# Nanobody substitutions at an interface with HypC

The target was the hydrogenase assembly protein HypC from the Patescibacteria group.

Target sequence: MCLATPTKVIKIKNQWADVESRNHRHQVSLSLLKNIKIGDYLLIHDDLAIKKVQKKEAEEILNIINEPNR

Starting nanobody, numbered sequentially along the chain: EVQLVESGGGLVQAGGSLRLSCAASGFTFSKYNMDWYRQAPGKQRVVVASIYVDGRTRYSNSVKGRFTISRDNAKNTVYLQMNSLKPEDTAVYYCAATDASKPSVTLPDYWGQGTQVTVSS

The predicted pose of the binder on its target:
């Protein structure tokens, strides 16, 4: 199963974004997407953003991937 | 008329090197962010390297450490030095230009016709 990781967009410049998940920042390509803004949540595979998701959906996915915390 | 003309592609063995050039005309080169994209057979076209008007660069993880993008504003030319080539680097490589004043996440304004790079094992 290929895991798409939810991340939050911190910075955008052209077709590149800096994203953050669990205190890790890295860059991803936005080549496959349109109309992405800072603060959006994206599903990432390798260094490609593949889908924009809502914050609630990103949090639900993170809870499934990780053991739930309170 | 705006033109972006790539050159320097070809057939090379894995581990080898190529240097791509993209000669630009018809616009104010120094005001454009320049990109190299590639499209492998059956895949979507994706950016692999970018150089901004201020000289900063960005690379995809798949090429970081192996490819180097550079620009020469005096010659209206952007380059891609490709080292340690792998079969998975096989693709058509496209030069692209985006007006640096445009909003983030825009499609490039101009595209070249592409140059084929084939890396044999």
């Amino acid at each position: 199963m290929c895991l798409a990781t939810p991340t939050k967009v911190i910075k955008i410049k052209n077709q590149w974004a800096d994203v953050e998940s669990r205190n890790h920042r890295h860059q991803v390509s936005l080549s496959l997407l349109k109309n992405i803004k800072i603060g959006d949540y994206l599903l990432i595979h390798d260094d490609l953003a593949i889908k924009k998701v809502q914050k609630k959906e990103a949090e639900e996915i993170l809870n499934i991937i990780n053991e739930p915390n309170r | 008329e705006v033109q972006l003309v790539e050159s320097g592609g070809g057939l090379v063995q894995a581990g080898g090197s190529l240097r791509l050039s993209c000669a630009a005309s018809g616009f104010t080169f120094s005001k454009y962010n320049m990109d190299w994209y590639r499209q492998a057979p059956g895949k979507q076209r994706v950016v692999v390297a970018s150089i901004y008007v201020d000289g900063r660069t960005r690379y995809s993880n798949s090429v970081k450490g192996r490819f180097t993008i550079s620009r020469d504003n005096a010659k209206n030319t952007v380059y891609l030095q490709m080292n340690s080539l792998k079969p998975e680097d096989t693709a058509v490589y496209y030069c692209a230009a985006t007006d640096a004043s445009k909003p983030s996440v825009t499609l490039p304004d101009y595209w070249g016709q592409g140059t084929q790079v084939t890396v044999s094992s």

Every structure and binding effect described here was computed, not measured.

## The CDR loops and the target's strands

Step 1 made T98Q/V105I in the binder's CDR3, and predicted affinity fell. Thr98 had only grazed target Asn14, while Val105 had rested against target Ile12 and Leu30. The variant could not be placed reliably on the target. Both new side chains were larger, so crowding was plausible, but neither could be singled out.

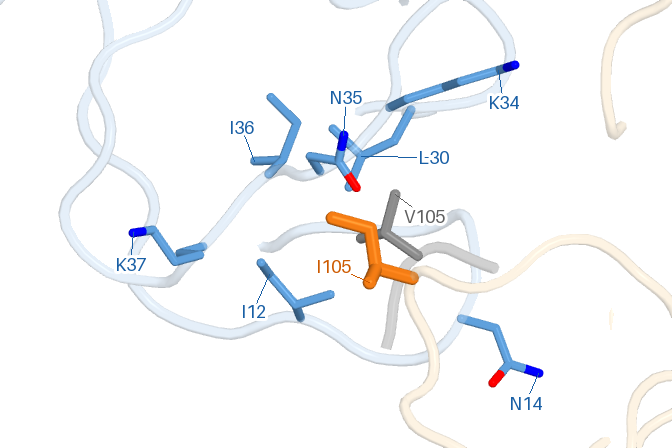
V105I overlaid on the earlier pose near target Ile12 and Leu30, with the old side chain gray, the new one orange and target residues blue. The close-ups each come from a single predicted structure, whose polar contacts are dashed; the text counts only contacts that most of the models share.

Step 2, D54Q in CDR2, came out behind in the prediction. The binder's Asp54 had formed a salt bridge with target Lys13. Glutamine can make hydrogen bonds but carries no charge, so a lost attraction was the likely cause, although the variant gave no dependable structure to confirm it.

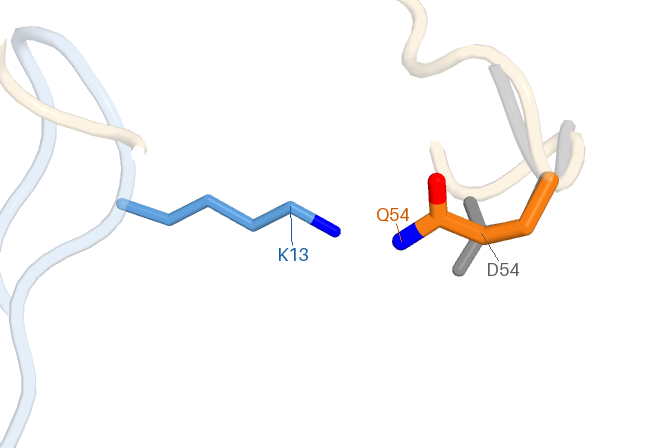
D54Q beside target Lys13, superimposed on the earlier pose.

In step 3, Y59F in CDR2 was computed to be favorable and became the running best. Tyrosine and phenylalanine both hydrogen-bonded to target Gln27 through their backbone. The substitution removed only the ring hydroxyl, and the unchanged contact did not explain the gain.

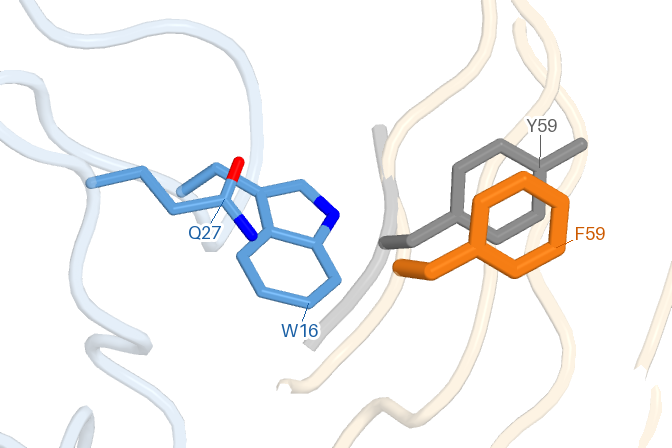
Y59F with target Trp16 and Gln27.

Step 4 introduced R58F next door, and predicted affinity fell sharply. The binder's Arg58 had done two jobs, lying against target Trp16 and forming a salt bridge with target Asp18. Phenylalanine could in principle pack against tryptophan, but it could not supply the charge. That may be why no convincing complex emerged.

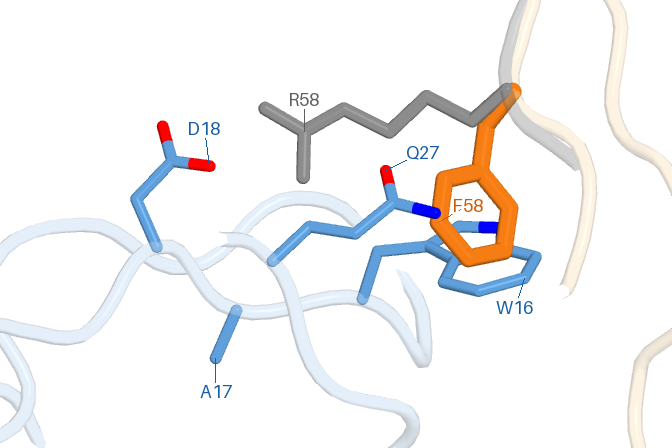
R58F laid onto the earlier pose near target Trp16, Asp18 and Gln27.

The CDR2 substitution of step 5, F59P, came out far behind in the prediction. The binder's Phe59 had reached target Gln27 through a backbone hydrogen bond, and the variant had no reliable placement. Proline lacks an amide hydrogen and restricts the main chain, so it probably disturbed that bond or the local fold.

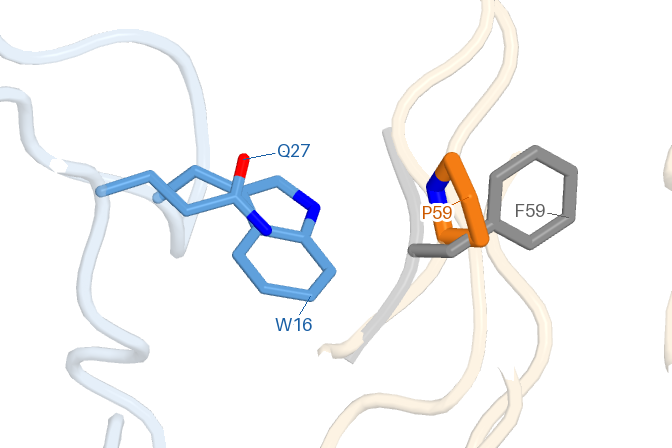
F59P on the earlier pose, with target Trp16 and Gln27.

## Around target Lys13, Asn14 and Gln15

Step 6 combined CDR1 and CDR3 substitutions in N33E/L107D, which was computed to be strongly unfavorable. The binder's Asn33 had brushed target Lys13 and Asn14, and its Leu107 had just reached target Gln15. The new contacts were uncertain. Carboxylates are costly to shield from water without a partner, but the two effects could not be separated.

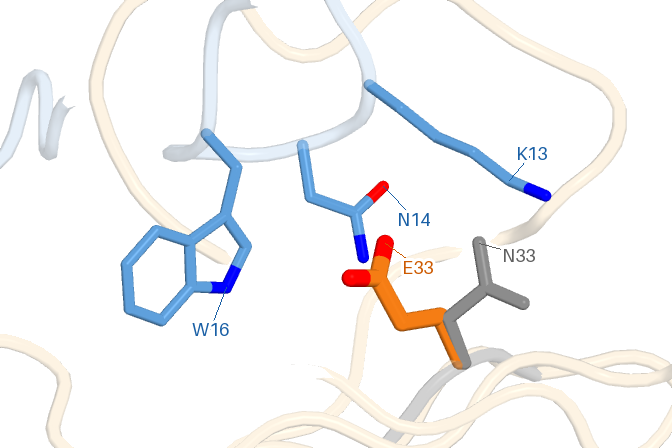
N33E superimposed on the earlier pose near target Lys13, Asn14 and Trp16.

With Y52N in CDR2, step 7, predicted affinity fell steeply. The binder's Tyr52 had leaned on target Lys13, whose long hydrocarbon stem suits an aromatic face. No trustworthy pose was found for the variant, but the short, polar asparagine presumably offered too little surface to replace the ring.

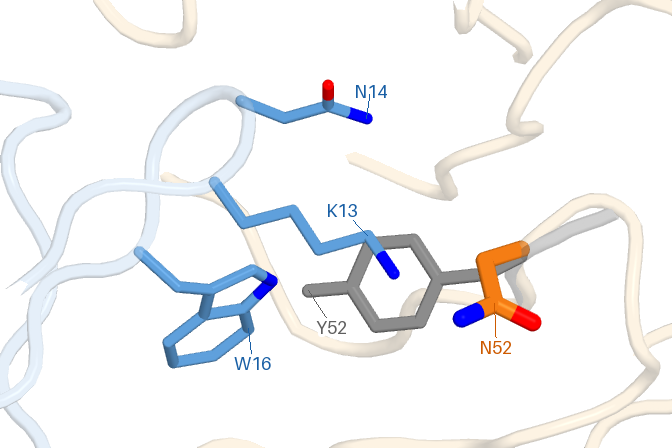
Y52N overlaid on the earlier pose beside target Lys13, Asn14 and Trp16.

Step 8 placed D35V in CDR1 and came out far behind in the prediction. The binder's Asp35 had made only marginal contact with target Gln15, and the variant could not be positioned with confidence. So light a contact did not account for so large a loss.

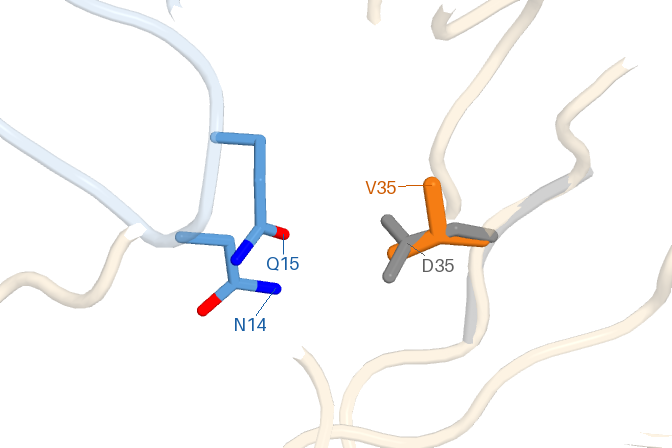
D35V on the earlier pose, with target Asn14 and Gln15.

In step 9, T106M in CDR3 was computed to be unfavorable. The backbone of the binder's Thr106 had hydrogen-bonded to target Gln15, whereas Met106 lay against target Leu30 instead. The new hydrophobic contact apparently did not make up for the polar interaction given up.

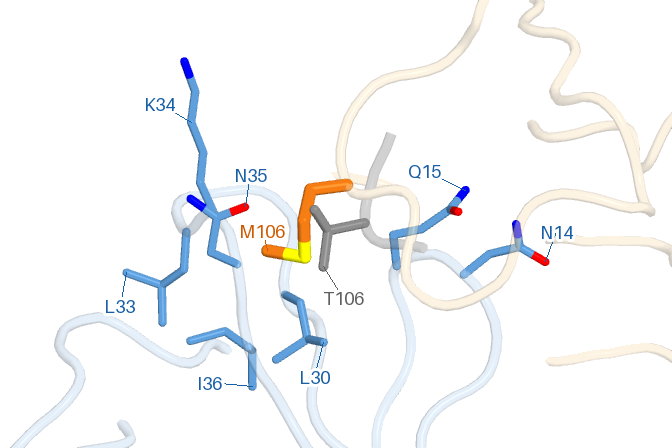
T106M among target Gln15, Leu30, Leu33 and Ile36.

Step 10 returned to CDR2 with Y52W, and predicted affinity fell. It was unclear whether tryptophan kept the tyrosine's packing against target Lys13, because its pose was unreliable. The loss was smaller than with asparagine, suggesting that an aromatic ring helped here and that tyrosine's size or hydroxyl fitted best.

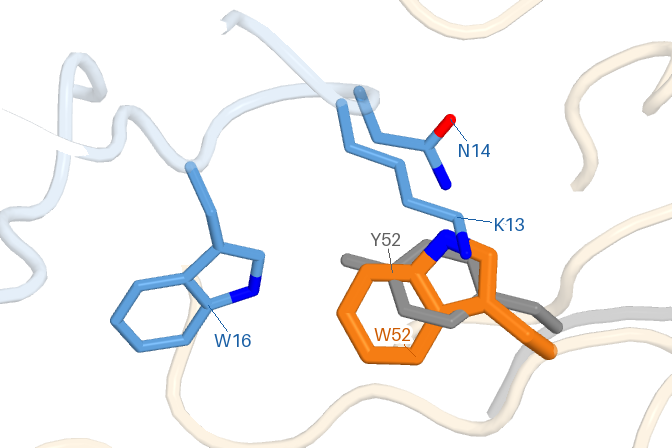
Y52W with target Lys13, Asn14 and Trp16.

## CDR3, the target's Leu30–Ile36 loop and binder position 59

Step 11 made V105H/T106Q in CDR3; predicted affinity rose, and the pair joined Y59F in the running best. In the preceding model, Val105 had only skimmed target Ile12, Asn14 and Gln15, and Thr106 had made its backbone bond to Gln15. Now the backbone of His105 bonded to target Asn14. Gln106 packed against target Asn14, Leu30 and Ile36 and hydrogen-bonded to the main chain of Asn35 and Ile36. The binder's Lys102 and Pro103 also gained backbone bonds to target Asn14. Longer polar side chains seemed to suit a loop offering both hydrophobic surface and exposed peptide groups, though this step could not divide the credit.

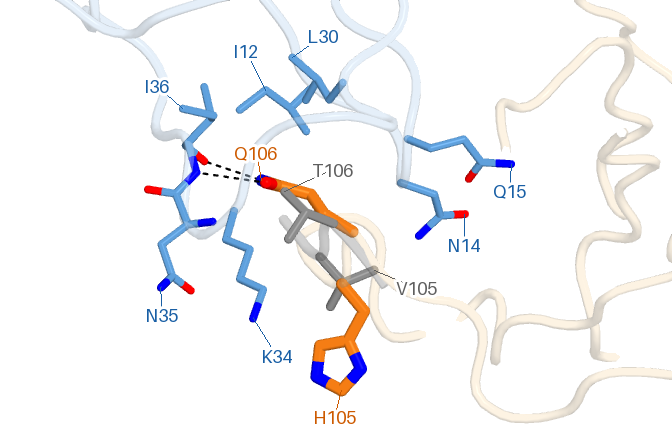
V105H/T106Q with target Asn14, Gln15, Leu30, Asn35 and Ile36.

Step 12 restored the CDR2 tyrosine with F59Y and came out far behind in the prediction. Phe59 had kept its backbone bond to target Gln27, while the variant yielded no credible complex. The direction agreed with step 3, but a bond available to either residue could not explain the result.

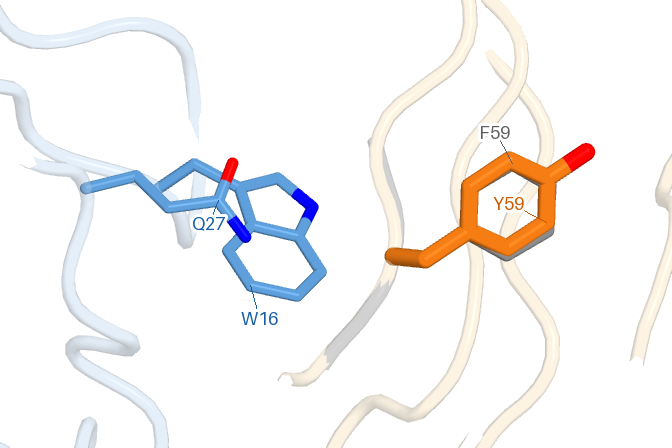
F59Y laid onto the earlier pose near target Trp16 and Gln27.

Step 13, the CDR3 reversion Q106T, was computed to be strongly unfavorable. The variant's placement was uncertain, but threonine was probably too short to reproduce glutamine's packing and its bonds to the backbone of target Asn35 and Ile36. Because the binder kept His105, this comparison showed that Gln106 mattered in that setting. It did not show whether glutamine would have sufficed alone.

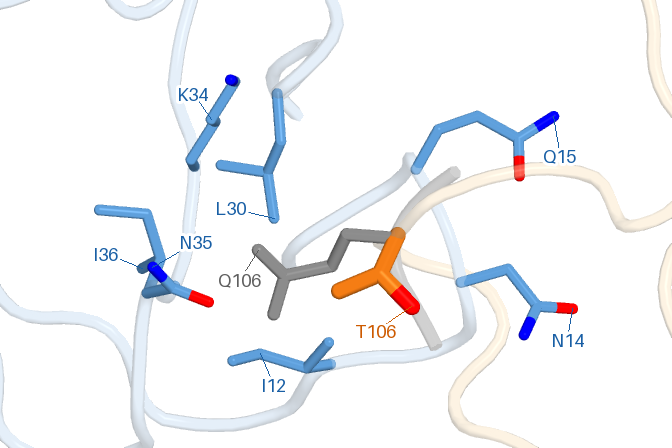
Q106T on the earlier pose, among target Asn14, Leu30, Asn35 and Ile36.

After P103R in CDR3, step 14, predicted affinity fell sharply. The binder's Pro103 had hydrogen-bonded through its backbone to target Asn14, and no dependable pose was obtained with arginine. Proline's rigidity may have held the loop in a useful shape that a flexible, charged residue could not maintain.

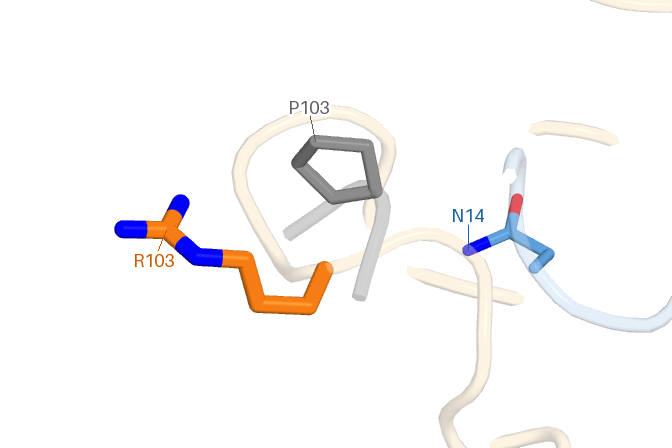
P103R superimposed on the earlier pose beside target Asn14.

## The target's lysine pair and the surrounding surface

Step 15 reversed a CDR2 charge with R56D, came out ahead in the prediction and was carried into the running best. The binder's Arg56 had sat close to the like charge of target Lys11, whereas Asp56 formed a salt bridge with target Lys13. Exchanging repulsion for attraction was the simplest explanation.

Other contacts shifted as well. The binder's Asp54 regained its salt bridge with target Lys13, Tyr52 bonded to that lysine's backbone, and His105 bonded to the backbone of target Leu30. The binder lost the packing of Ser50 on target Trp16 and of Thr98 on target Asn14, along with the bond between the backbones of its Pro103 and target Asn14.

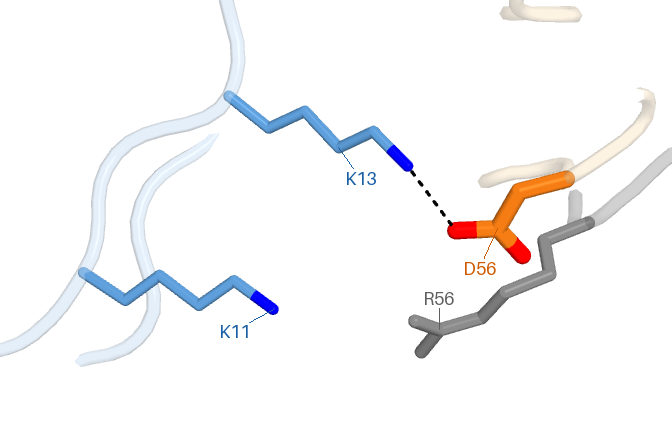
R56D with target Lys11 and Lys13.

Step 16 applied F59Y to this running best, and predicted affinity was essentially unchanged, so Phe59 stayed. Both residues made the backbone bond to target Gln27. Set beside steps 3 and 12, this suggested that the preference for phenylalanine depended on the rest of the binder.

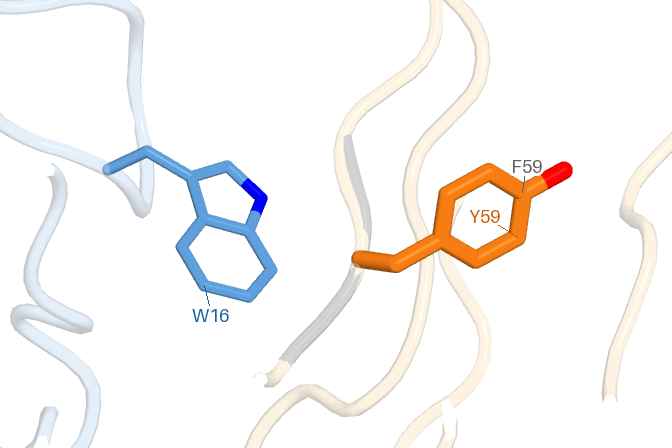
F59Y beside target Trp16.

In step 17, S104R in CDR3 came out about level in the prediction and was not kept. Ser104 had touched target Ile12 and shared a main-chain hydrogen bond with target Asn14. Arg104 lost the Ile12 contact but still bonded to Asn14 through its backbone, which may explain why so different a side chain was tolerated.

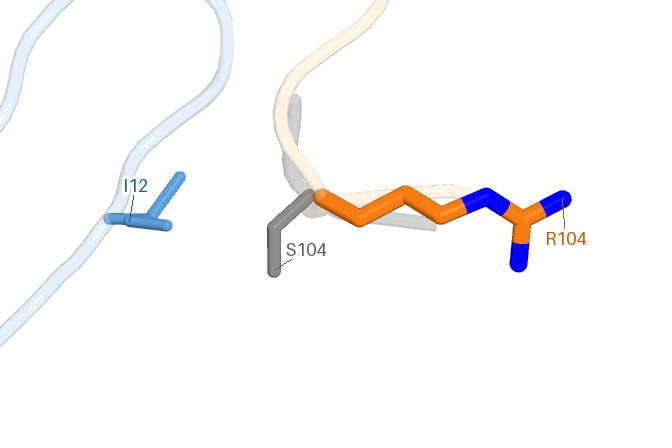
S104R beside target Ile12.

Step 18 paired CDR1 and CDR2 substitutions in D35L/F59Y and was computed to be unfavorable. Leu35 packed against target Gln15, which Asp35 had scarcely reached, and Tyr59 kept the bond to target Gln27. In CDR3, Pro103 and His105 gained backbone bonds to target Asn14, but His105 lost its packing on target Leu30 and its bonds to the backbone of Leu30 and Leu33. Since F59Y alone had been neutral in this background, D35L was the likelier cause, perhaps by shifting CDR3.

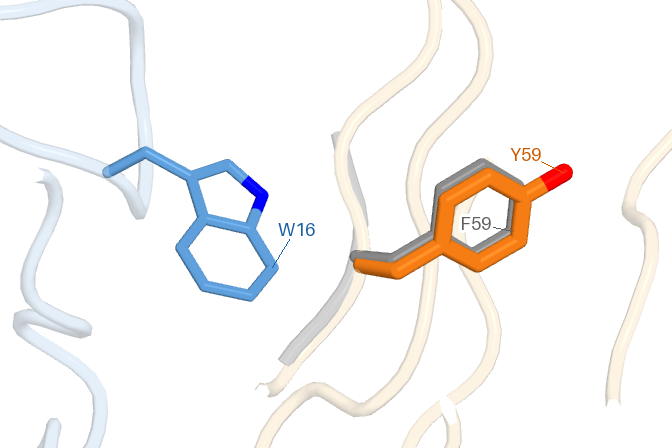
F59Y, from the D35L/F59Y variant, beside target Trp16.

## The interface as a whole

The best design overall was that of step 15, carrying R56D/Y59F/V105H/T106Q. It came out far ahead of the start in the prediction, although its interface was modelled with only moderate confidence.

Final sequence: EVQLVESGGGLVQAGGSLRLSCAASGFTFSKYNMDWYRQAPGKQRVVVASIYVDGDTRFSNSVKGRFTISRDNAKNTVYLQMNSLKPEDTAVYYCAATDASKPSHQLPDYWGQGTQVTVSS

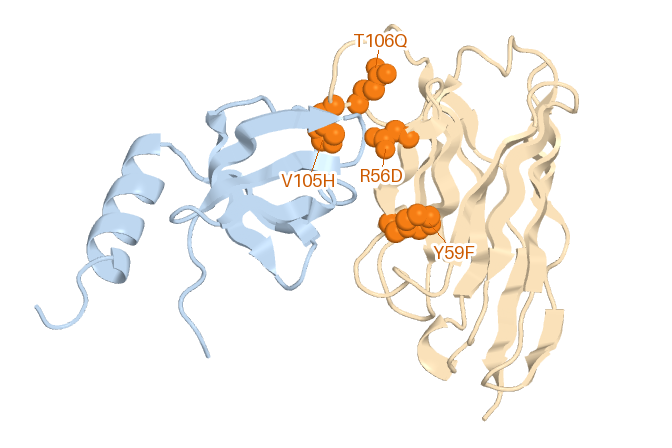
The final complex, with the target pale blue, the binder pale orange and the side chains that differ from the start as orange spheres.

In CDR2, the predictions favored charges matched to their immediate neighbors: aspartates at 54 and 56 facing target Lys13, but arginine at 58, against target Trp16 and Asp18, even with target Lys11 nearby. Tyrosine was preferred at 52 for its likely fit over Lys13. At 59, phenylalanine kept the backbone bond to target Gln27 and matched or exceeded tyrosine.

In CDR3, they favored proline at 103 and the histidine–glutamine pair at 105 and 106, while 104 accepted serine or arginine. In the final model it was His105 that lay along the target loop, bonding to the backbone of Leu30, Leu33, Asn35 and Ile36, while Gln106 made a backbone bond to target Gln15. The pair was therefore better supported than either residue's exact role. The binder's Tyr37, Gln44, Val46, Val47, Ser50, Asn61 and Pro108 also contacted the target but were never varied.

The predictions argued against a positive charge at binder position 56, removing the charge at 54 or 58, proline at 59, and shortening Gln106 to threonine. They also disfavored variants with valine or leucine in place of the binder's Asp35, even though that residue hardly met the target.